Mutations in a minibinder against a CENP-V/GFA domain-containing protein

The target was a CENP-V/GFA domain-containing protein from Pseudomonadota.

Target sequence: MTAERIAGGGCRCGAVRYRVTGEPAATSHCHCSDCRRMTGAPTLAWAIFPEDKVEIVAGVLAAHETSPGVEWGFCARCGSTLTYRRASRPGLFDVTTATLDDPELFPPQKEIWTGERLSWIRSNPEVPHFPRTGAG

Starting binder sequence: SIYYTYQLYLIVDDISDEVLNEKVKKNPKYKGSKKFHKKVIDSAIKIMFKLAKDNPGMTFKELYKELEKRLKELFKD

This is the structural model for those sequences.
Amino acid sequence: MTAERIAGGGCRCGAVRYRVTGEPAATSHCHCSDCRRMTGAPTLAWAIFPEDKVEIVAGVLAAHETSPGVEWGFCARCGSTLTYRRASRPGLFDVTTATLDDPELFPPQKEIWTGERLSWIRSNPEVPHFPRTGAG
Amino acid sequence: SIYYTYQLYLIVDDISDEVLNEKVKKNPKYKGSKKFHKKVIDSAIKIMFKLAKDNPGMTFKELYKELEKRLKELFKD
């Protein structure tokens, strides 16, 4: 077993800070329309953790539910999108990799929701691609 | 392992979303119904993990097909 890493992250303005412990269960680069709509960016990268490995260490994480059981965490002061969780994945809590203090730490292992990819966005050909979540 | 459990949840995500979308299409009052969404999701999780526990030799593709079949039958009305 490797020693557990501790890494910090947070919003643009500093009001909300989080800490992750250990390695993520998975990392992904997502092309879905919700990721676009929630951020204004054409794609969004995630590091998926067991929820007991993610801690909000400063401020209060605001939340928005896009559909029943789908919750987006963000900074209400500056708007940064920070976290994501789903009732269909209990016990998992995702952070946006771009908001880590070291955004290179957990590069995406896969491209997901490529069925919704914008035609002018290139994906990483060196990792597996999945039209939806990558199930199976 | 955490990777295996994560893969089971991806299957749950896909299939619960498919069933919910079909039900909302037939009856739009289910859109936004937290009680109904929870019922579908909880059923999918229970069935998925029982399938995986009872069938350690099944591939993720086989588990996917079996959950899809069972969840669709459970909510066919």
């Amino acid at each position: 077993m490797t020693a557990e890493r501790i890494a910090g992250g947070g919003c643009r303005c500093g009001a909300v800070r989080y800490r992750v412990t250990g390695e993520p269960a998975a990392t992904s680069h997502c092309h879905c329309s919700d990721c676009r709509r929630m951020t204004g960016a054409p794609t969004l990268a995630w590091a998926i953790f067991p929820e007991d490995k993610v801690e909000i260490v400063a401020g209060v994480l605001a939340a928005h539910e896009t559909s029943p059981g789908v919750e987006w965490g963000f900074c209400a002061r500056c708007g940064s999108t920070l976290t994501y969780r789903r009732a269909s994945r209990p016990g998992l809590f995702d952070v946006t990799t771009a908001t880590l203090d070291d955004p290179e730490l957990f590069p995406p292992q896969k491209e997901i929701w490529t069925g919704e990819r914008l035609s002018w966005i290139r994906s990483n050909p060196e990792v597996p691609h999945f039209p939806r979540t990558g199930a199976g | 392992s955490i990777y295996y459990t994560y893969q089971l949840y991806l299957i749950v995500d896909d299939i619960s979303d498919e069933v919910l979308n079909e039900k909302v299409k037939k009856n739009p009052k289910y859109k936004g119904s937290k009680k109904f969404h929870k019922k579908v999701i909880d059923s999918a999780i229970k069935i998925m993990f029982k399938l995986a526990k009872d069938n350690p030799g099944m591939t993720f593709k086989e588990l996917y097909k079996e959950l899809e079949k069972r969840l669709k039958e459970l909510f066919k009305d």

All structures and mutational effects described here were computed, and none was measured in an experiment.

1. The first mutant combined D13I and I45H in the binder, and the pair was predicted to be neutral. On binder helix 1, D13 had formed salt bridges with target R86 and R89 and a hydrogen bond with target S88. Isoleucine replaced these with nonpolar contacts to both arginines and target T133. On helix 2, H45 kept its predecessor's contact with target P90 and added a hydrogen bond to the S88 backbone, while binder Y6 lost its contacts with target I48 and K110. Gains and losses may have cancelled, and the starting design remained the running best.

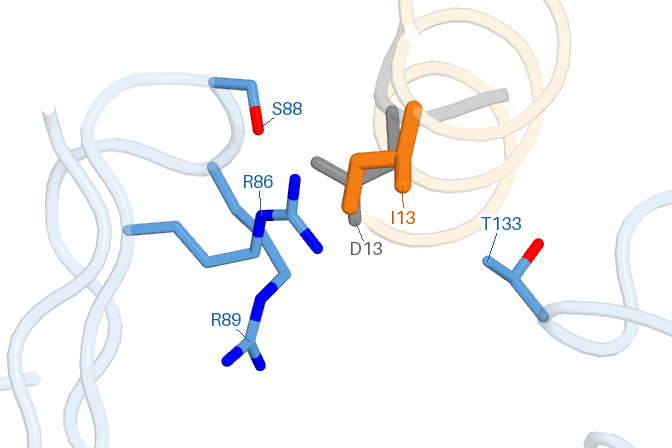
D13I beside target R86, S88, R89 and T133, with the old side chain in gray, the new one in orange and target residues in blue. Here and below, any dashes link polar atoms that lie close in one sampled model; the discussion ignores those that don't recur across predictions.

2. S33L together with K34Y was also predicted to be neutral. Binder S33, in a loop, had only grazed target P68, and leucine found no lasting contact. Tyrosine at position 34 lay against P68 as the lysine had, but gave up the salt bridge to target E65, which suggested that this charge pair was dispensable. Neither mutation was kept.

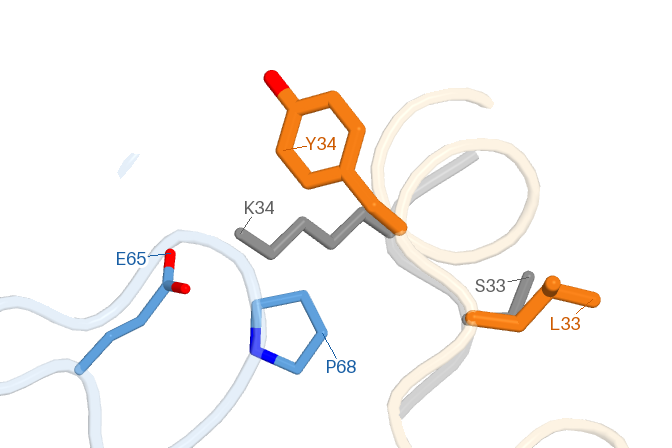
K34Y and S33L with target E65 and P68.

3. The D17E mutant was predicted to bind more weakly and was set aside. Binder D17 had formed a salt bridge with target R132. Glutamate preserved the charge and added just one methylene group, yet the mutant could not be placed reliably on the target. Side-chain length may have mattered here, though there were no new contacts to confirm it.

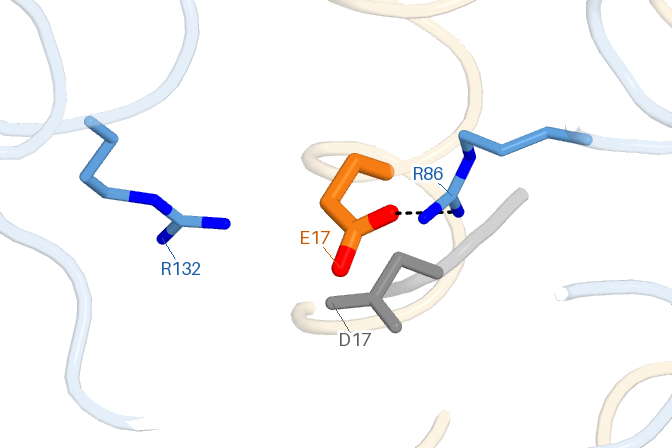
D17E with target R86 and R132.

4. D13L, made alone, was predicted to be deleterious. Leucine removed the carboxylate that had engaged target R86, S88 and R89, and no dependable binding arrangement emerged. Lost charge was probably not the whole explanation, since isoleucine had been tolerated here alongside I45H. The shape of the side chain or the accompanying mutation could have made the difference. The running best kept its aspartate.

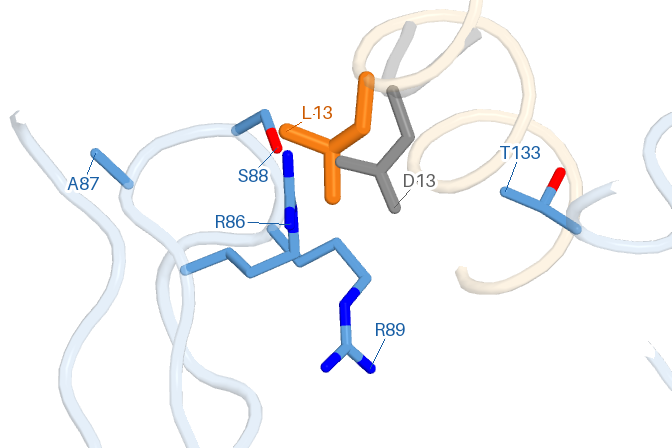
D13L, superimposed on the earlier design's pose, with target R86, A87, S88, R89 and T133.

5. Combining I2V, D13L and F60Y also gave weaker predicted binding. Binder I2 had rested against target P50, and binder F60, on helix 3, against target G136. Valine shortened the first side chain and tyrosine added a hydroxyl to the second, but the complex was too uncertain to show the consequences. Because D13L had been unfavorable by itself, little could be concluded about its two companions, and all three were dropped.

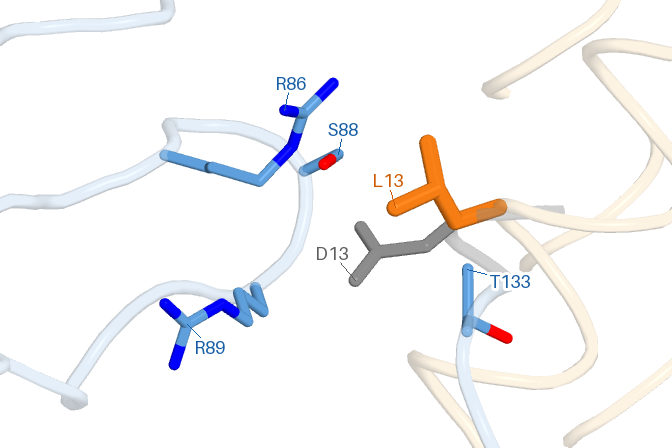
The D13L mutation of the triple mutant, with target R86, S88, R89 and T133.

6. D14E was predicted to be beneficial. On binder helix 1, D14 had already formed a salt bridge with target R132 and a hydrogen bond with target T133. Glutamate kept both, added a hydrogen bond to the T133 backbone, and extended its packing to target R132 and A135. The extra methylene apparently let the acid fit more closely against the target's C-terminal loop. The same exchange had been unfavorable at binder position 17, so its value depended on location. This mutant became the running best.

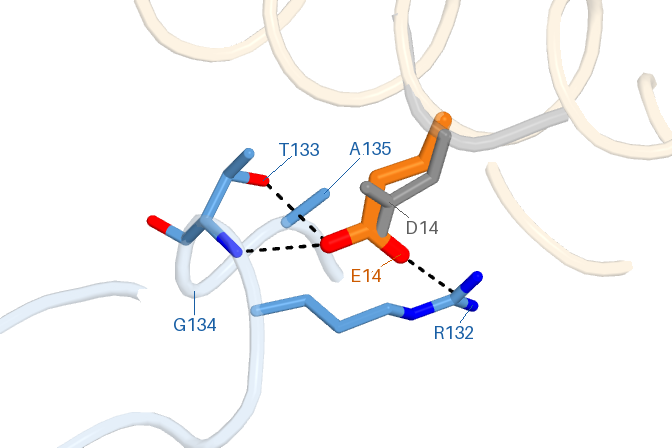
D14E with target R132, T133, G134 and A135.

7. With L10K, the binder was predicted to bind far more weakly. Binder L10, one helical turn from E14, had made a hydrophobic contact with target A135, and the lysine mutant had no trustworthy placement on the target. A likely reason was the cost of pulling a charged amine out of water to face an alanine, possibly compounded by nearby target K110. Leucine was retained.

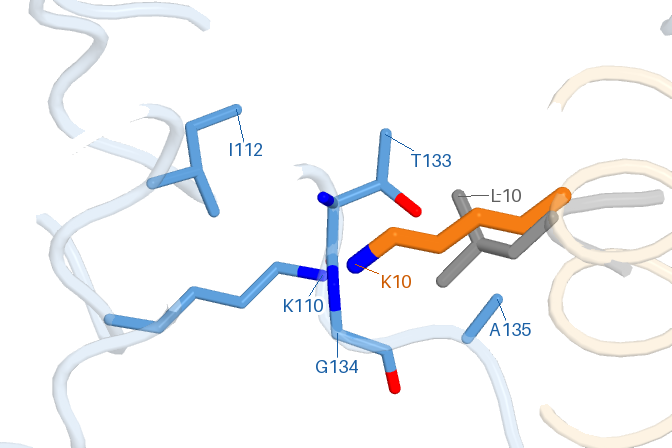
L10K, superimposed on the earlier design's pose, with target K110, I112, T133, G134 and A135.

8. The combination of I2K, Y3M and K34M was predicted to be strongly deleterious. In the running best, binder I2 lay against target A25 and P50, binder Y3 brushed A25, and binder K34 contacted target E65 and P68. The mutant's contacts could not be established. A charge at the nonpolar position 2 was a plausible cause, especially as the E65 salt bridge had seemed expendable earlier, but the three effects could not be separated. None was carried forward.

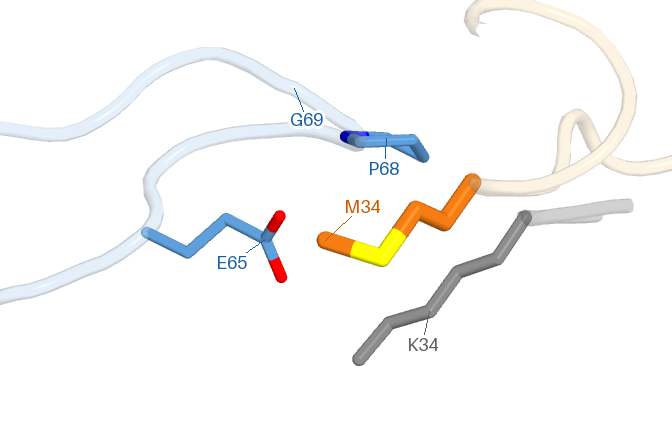
K34M, superimposed on the earlier design's pose, with target E65, P68 and G69.

9. The mutant carrying G32N and I45L was predicted to bind more tightly. The contacts changed little: binder loop position 32 still only skimmed target P68, and L45 sat against target P90 as isoleucine had. Elsewhere, binder Y6 recovered a contact with target L92, while binder I2 lost one with target A25. Leucine generally favors helices more than isoleucine does, which may have helped, but the contacts gave no clear explanation. Both mutations entered the running best.

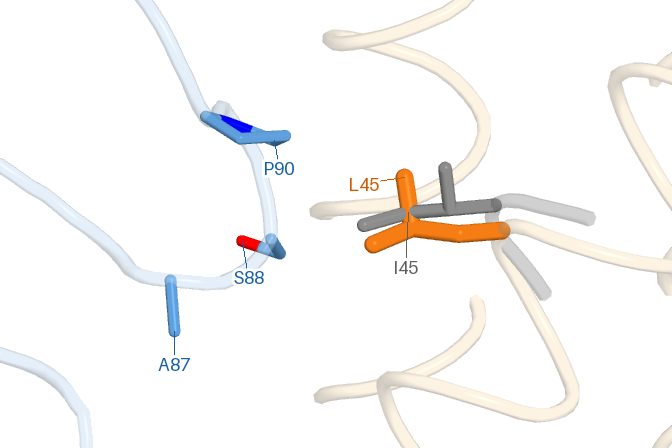
I45L with target A87, S88 and P90.

10. For E14R, the prediction was much weaker binding. The binder's glutamate had held target R132 through a salt bridge and target T133 through hydrogen bonds. Arginine lost these and put a positive charge beside R132. Binder V12 also parted from target S88, and binder F60 and Y64 from target G136 and A135. Together, the missing bonds and the repulsion seemed to loosen the hold on the target's C-terminal loop, and E14 stayed.

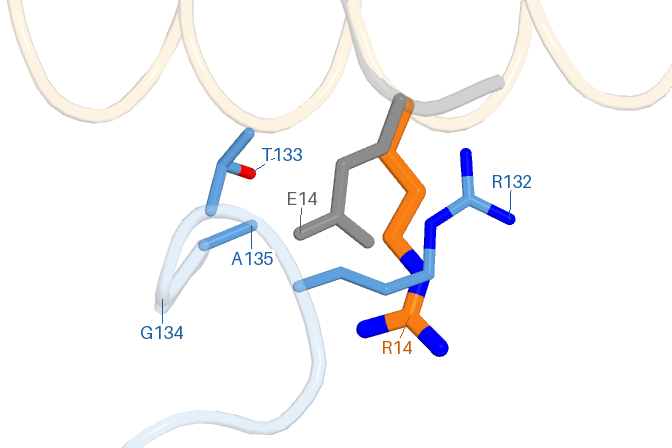
E14R with target R132, T133, G134 and A135.

11. E73K, another charge reversal, was predicted to be neutral. At this position on binder helix 3, neither glutamate nor lysine made a persistent contact with the target. Charge presumably mattered little where it had no partner across the interface, and the running best was unchanged.

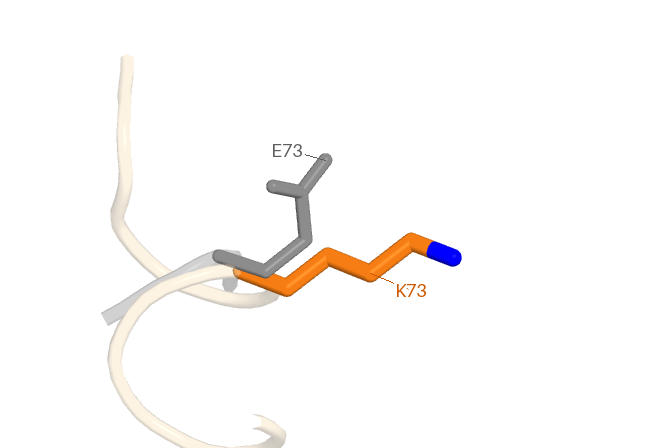
E73K, with no target residue close enough to be drawn.

12. Together, S16A, V24I and D42E were predicted to be deleterious. Binder S16 had lightly touched target S88, whereas alanine made no stable contact, and binder V12 also lost its packing against S88. Binder positions 24 and 42 had no regular target partner before or after. These small changes did not clearly account for the result, and an indirect effect on the binder's helices remained possible. The mutant was discarded.

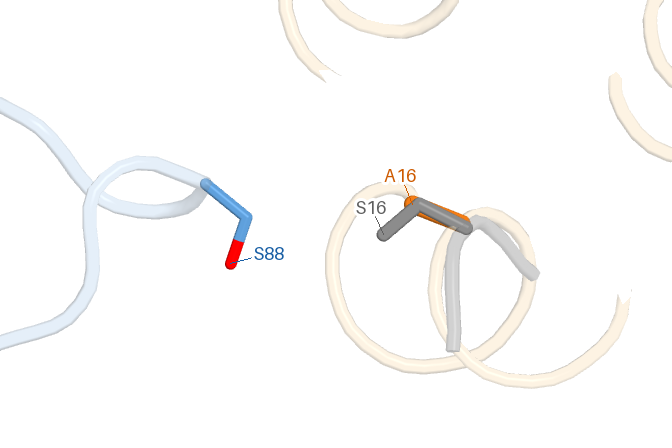
S16A with target S88.

13. E18D gave tighter predicted binding. Binder E18, on helix 1, had made only marginal contact with target R132, while the shorter aspartate formed a salt bridge with it. Nearby, binder D17 gained a salt bridge to target R86, binder D13 regained one to target R89, and binder L10 met target T133. The shorter acid apparently suited the local geometry and let its neighbors pair with other arginines. D18 joined the running best.

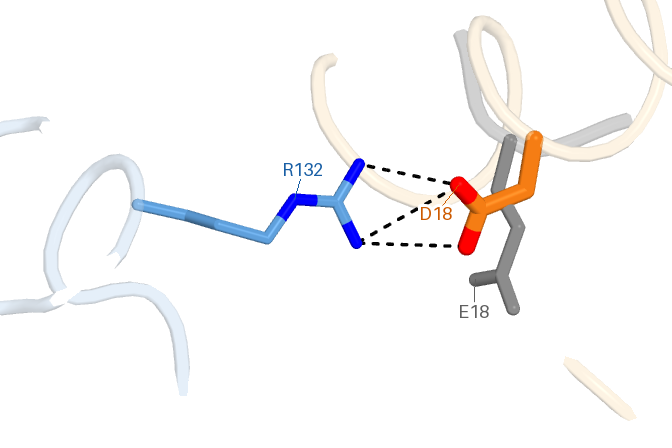
E18D with target R132.

14. The next mutant carried Q7E, D13Q and L20I, a set predicted to be beneficial. Binder Q13 lay against target R86 without the aspartate's salt bridges or its hydrogen bond to target S88. Binder position 7 lost a faint contact with target G134, position 20 remained out of contact, and binder Y3 settled against target A25. These contacts did not readily explain the gain, and no single mutation could be credited. The result did show that a charge at position 13 was unnecessary in this background. All three were carried forward.

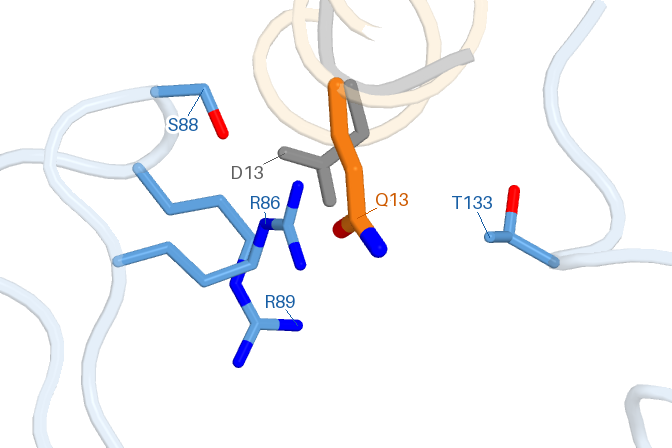
D13Q with target R86, S88, R89 and T133.

15. A mutant with I2V, L10G and I41K was predicted to bind far more weakly. Binder V2 kept target A25 but no longer reached P50. Glycine at position 10 made a backbone hydrogen bond to target T133 but had no side chain to cover A135. Binder I41 had rested on target A87 and S88, and although lysine hydrogen-bonded to the backbone of target P68, it brought a positive charge near target R86. Binder Y6 also lost its hydrogen bond to target K110. Reduced packing, repulsion and a helix-weakening glycine could each have contributed, and none of the mutations was kept.

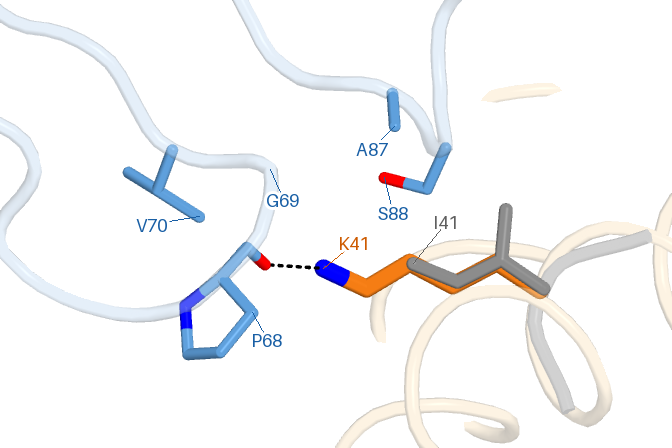
I41K with target P68, G69, V70, A87 and S88.

16. E14F was predicted to be strongly deleterious. The binder's new aromatic ring lay against target R132 but could supply neither the salt bridge nor the hydrogen bonds to target T133. Binder F60 and Y64 again lost the end of the target chain, and a restored salt bridge from binder K34 to target E65 did not compensate. Because phenylalanine is uncharged, this suggested that losing glutamate's polar bonds was costly even without repulsion. The running best stood.

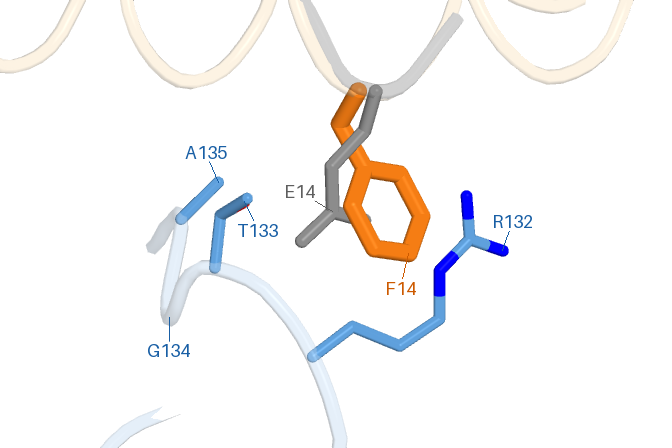
E14F with target R132, T133, G134 and A135.

17. Y6I, Y9R and E14M together led to much weaker predicted binding and were not adopted. Binder I6 still touched target I48 and L92, but exchanged A26 for A25 and lost the hydrogen bond to target K110. Binder R9 preserved the tyrosine's contacts with target R89, P90 and L92. Binder M14 packed against target R132 and made a backbone hydrogen bond to it, but lost the salt bridge and the bonds to T133, while binder F60 and Y64 once more disengaged. That pattern pointed to position 14, although the two tyrosine replacements may have shared responsibility.

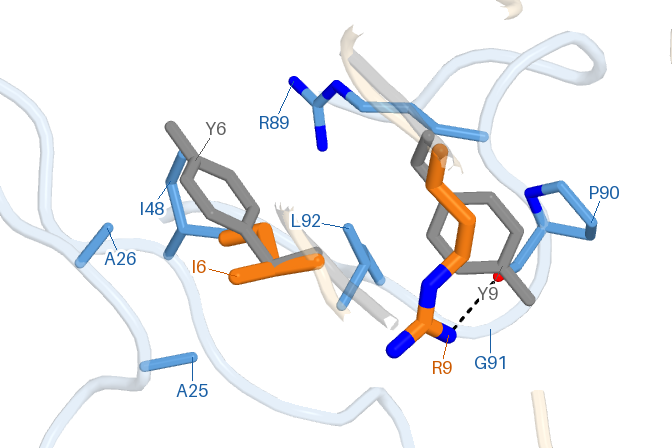
Y9R and Y6I with target A25, A26, I48, R89, P90 and L92.

The best design overall was mutant 14, which carried Q7E, D13Q, D14E, E18D, L20I, G32N and I45L. It was predicted to bind far more tightly than the starting design, and its interface was modelled with confidence.

Final binder sequence: SIYYTYELYLIVQEISDDVINEKVKKNPKYKNSKKFHKKVIDSALKIMFKLAKDNPGMTFKELYKELEKRLKELFKD

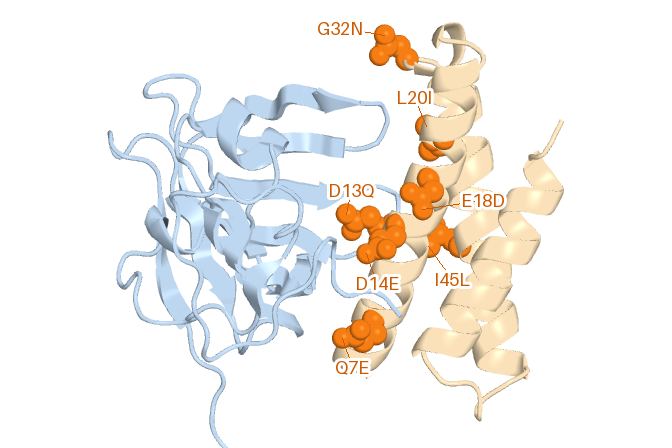
The whole final complex, with the target in pale blue, the binder in pale orange and the side chains that differ from the start as orange spheres.

For this target, the predictions favored acids of particular lengths along binder helix 1. The clearest preference was for glutamate at position 14, which engaged target R132, T133 and A135. Aspartate was preferred at binder positions 17 and 18, which ended up paired with target R86 and R132, respectively. Binder position 13 was less clear-cut: the best design had glutamine, while leucine was unfavorable.

Around these polar contacts, the favored design used nonpolar and aromatic side chains. Binder I2 met target A25 and P50, binder L10 covered target A135, and binder V12, I41 and L45 lined the target loop from A87 to P90. Binder Y6 and Y9 combined packing with hydrogen bonds to target K110 and the P90 backbone, while binder F60 and Y64 held the target's C-terminus. Most of these positions were never varied alone, so their individual importance remained an inference.

The predictions argued against removing the acid at binder position 14 or putting lysine at position 10 and, less directly, against lysine at positions 2 and 41. They also favored choosing between aspartate and glutamate site by site, since a single methylene was predicted to strengthen binding at one position and weaken it a helical turn away.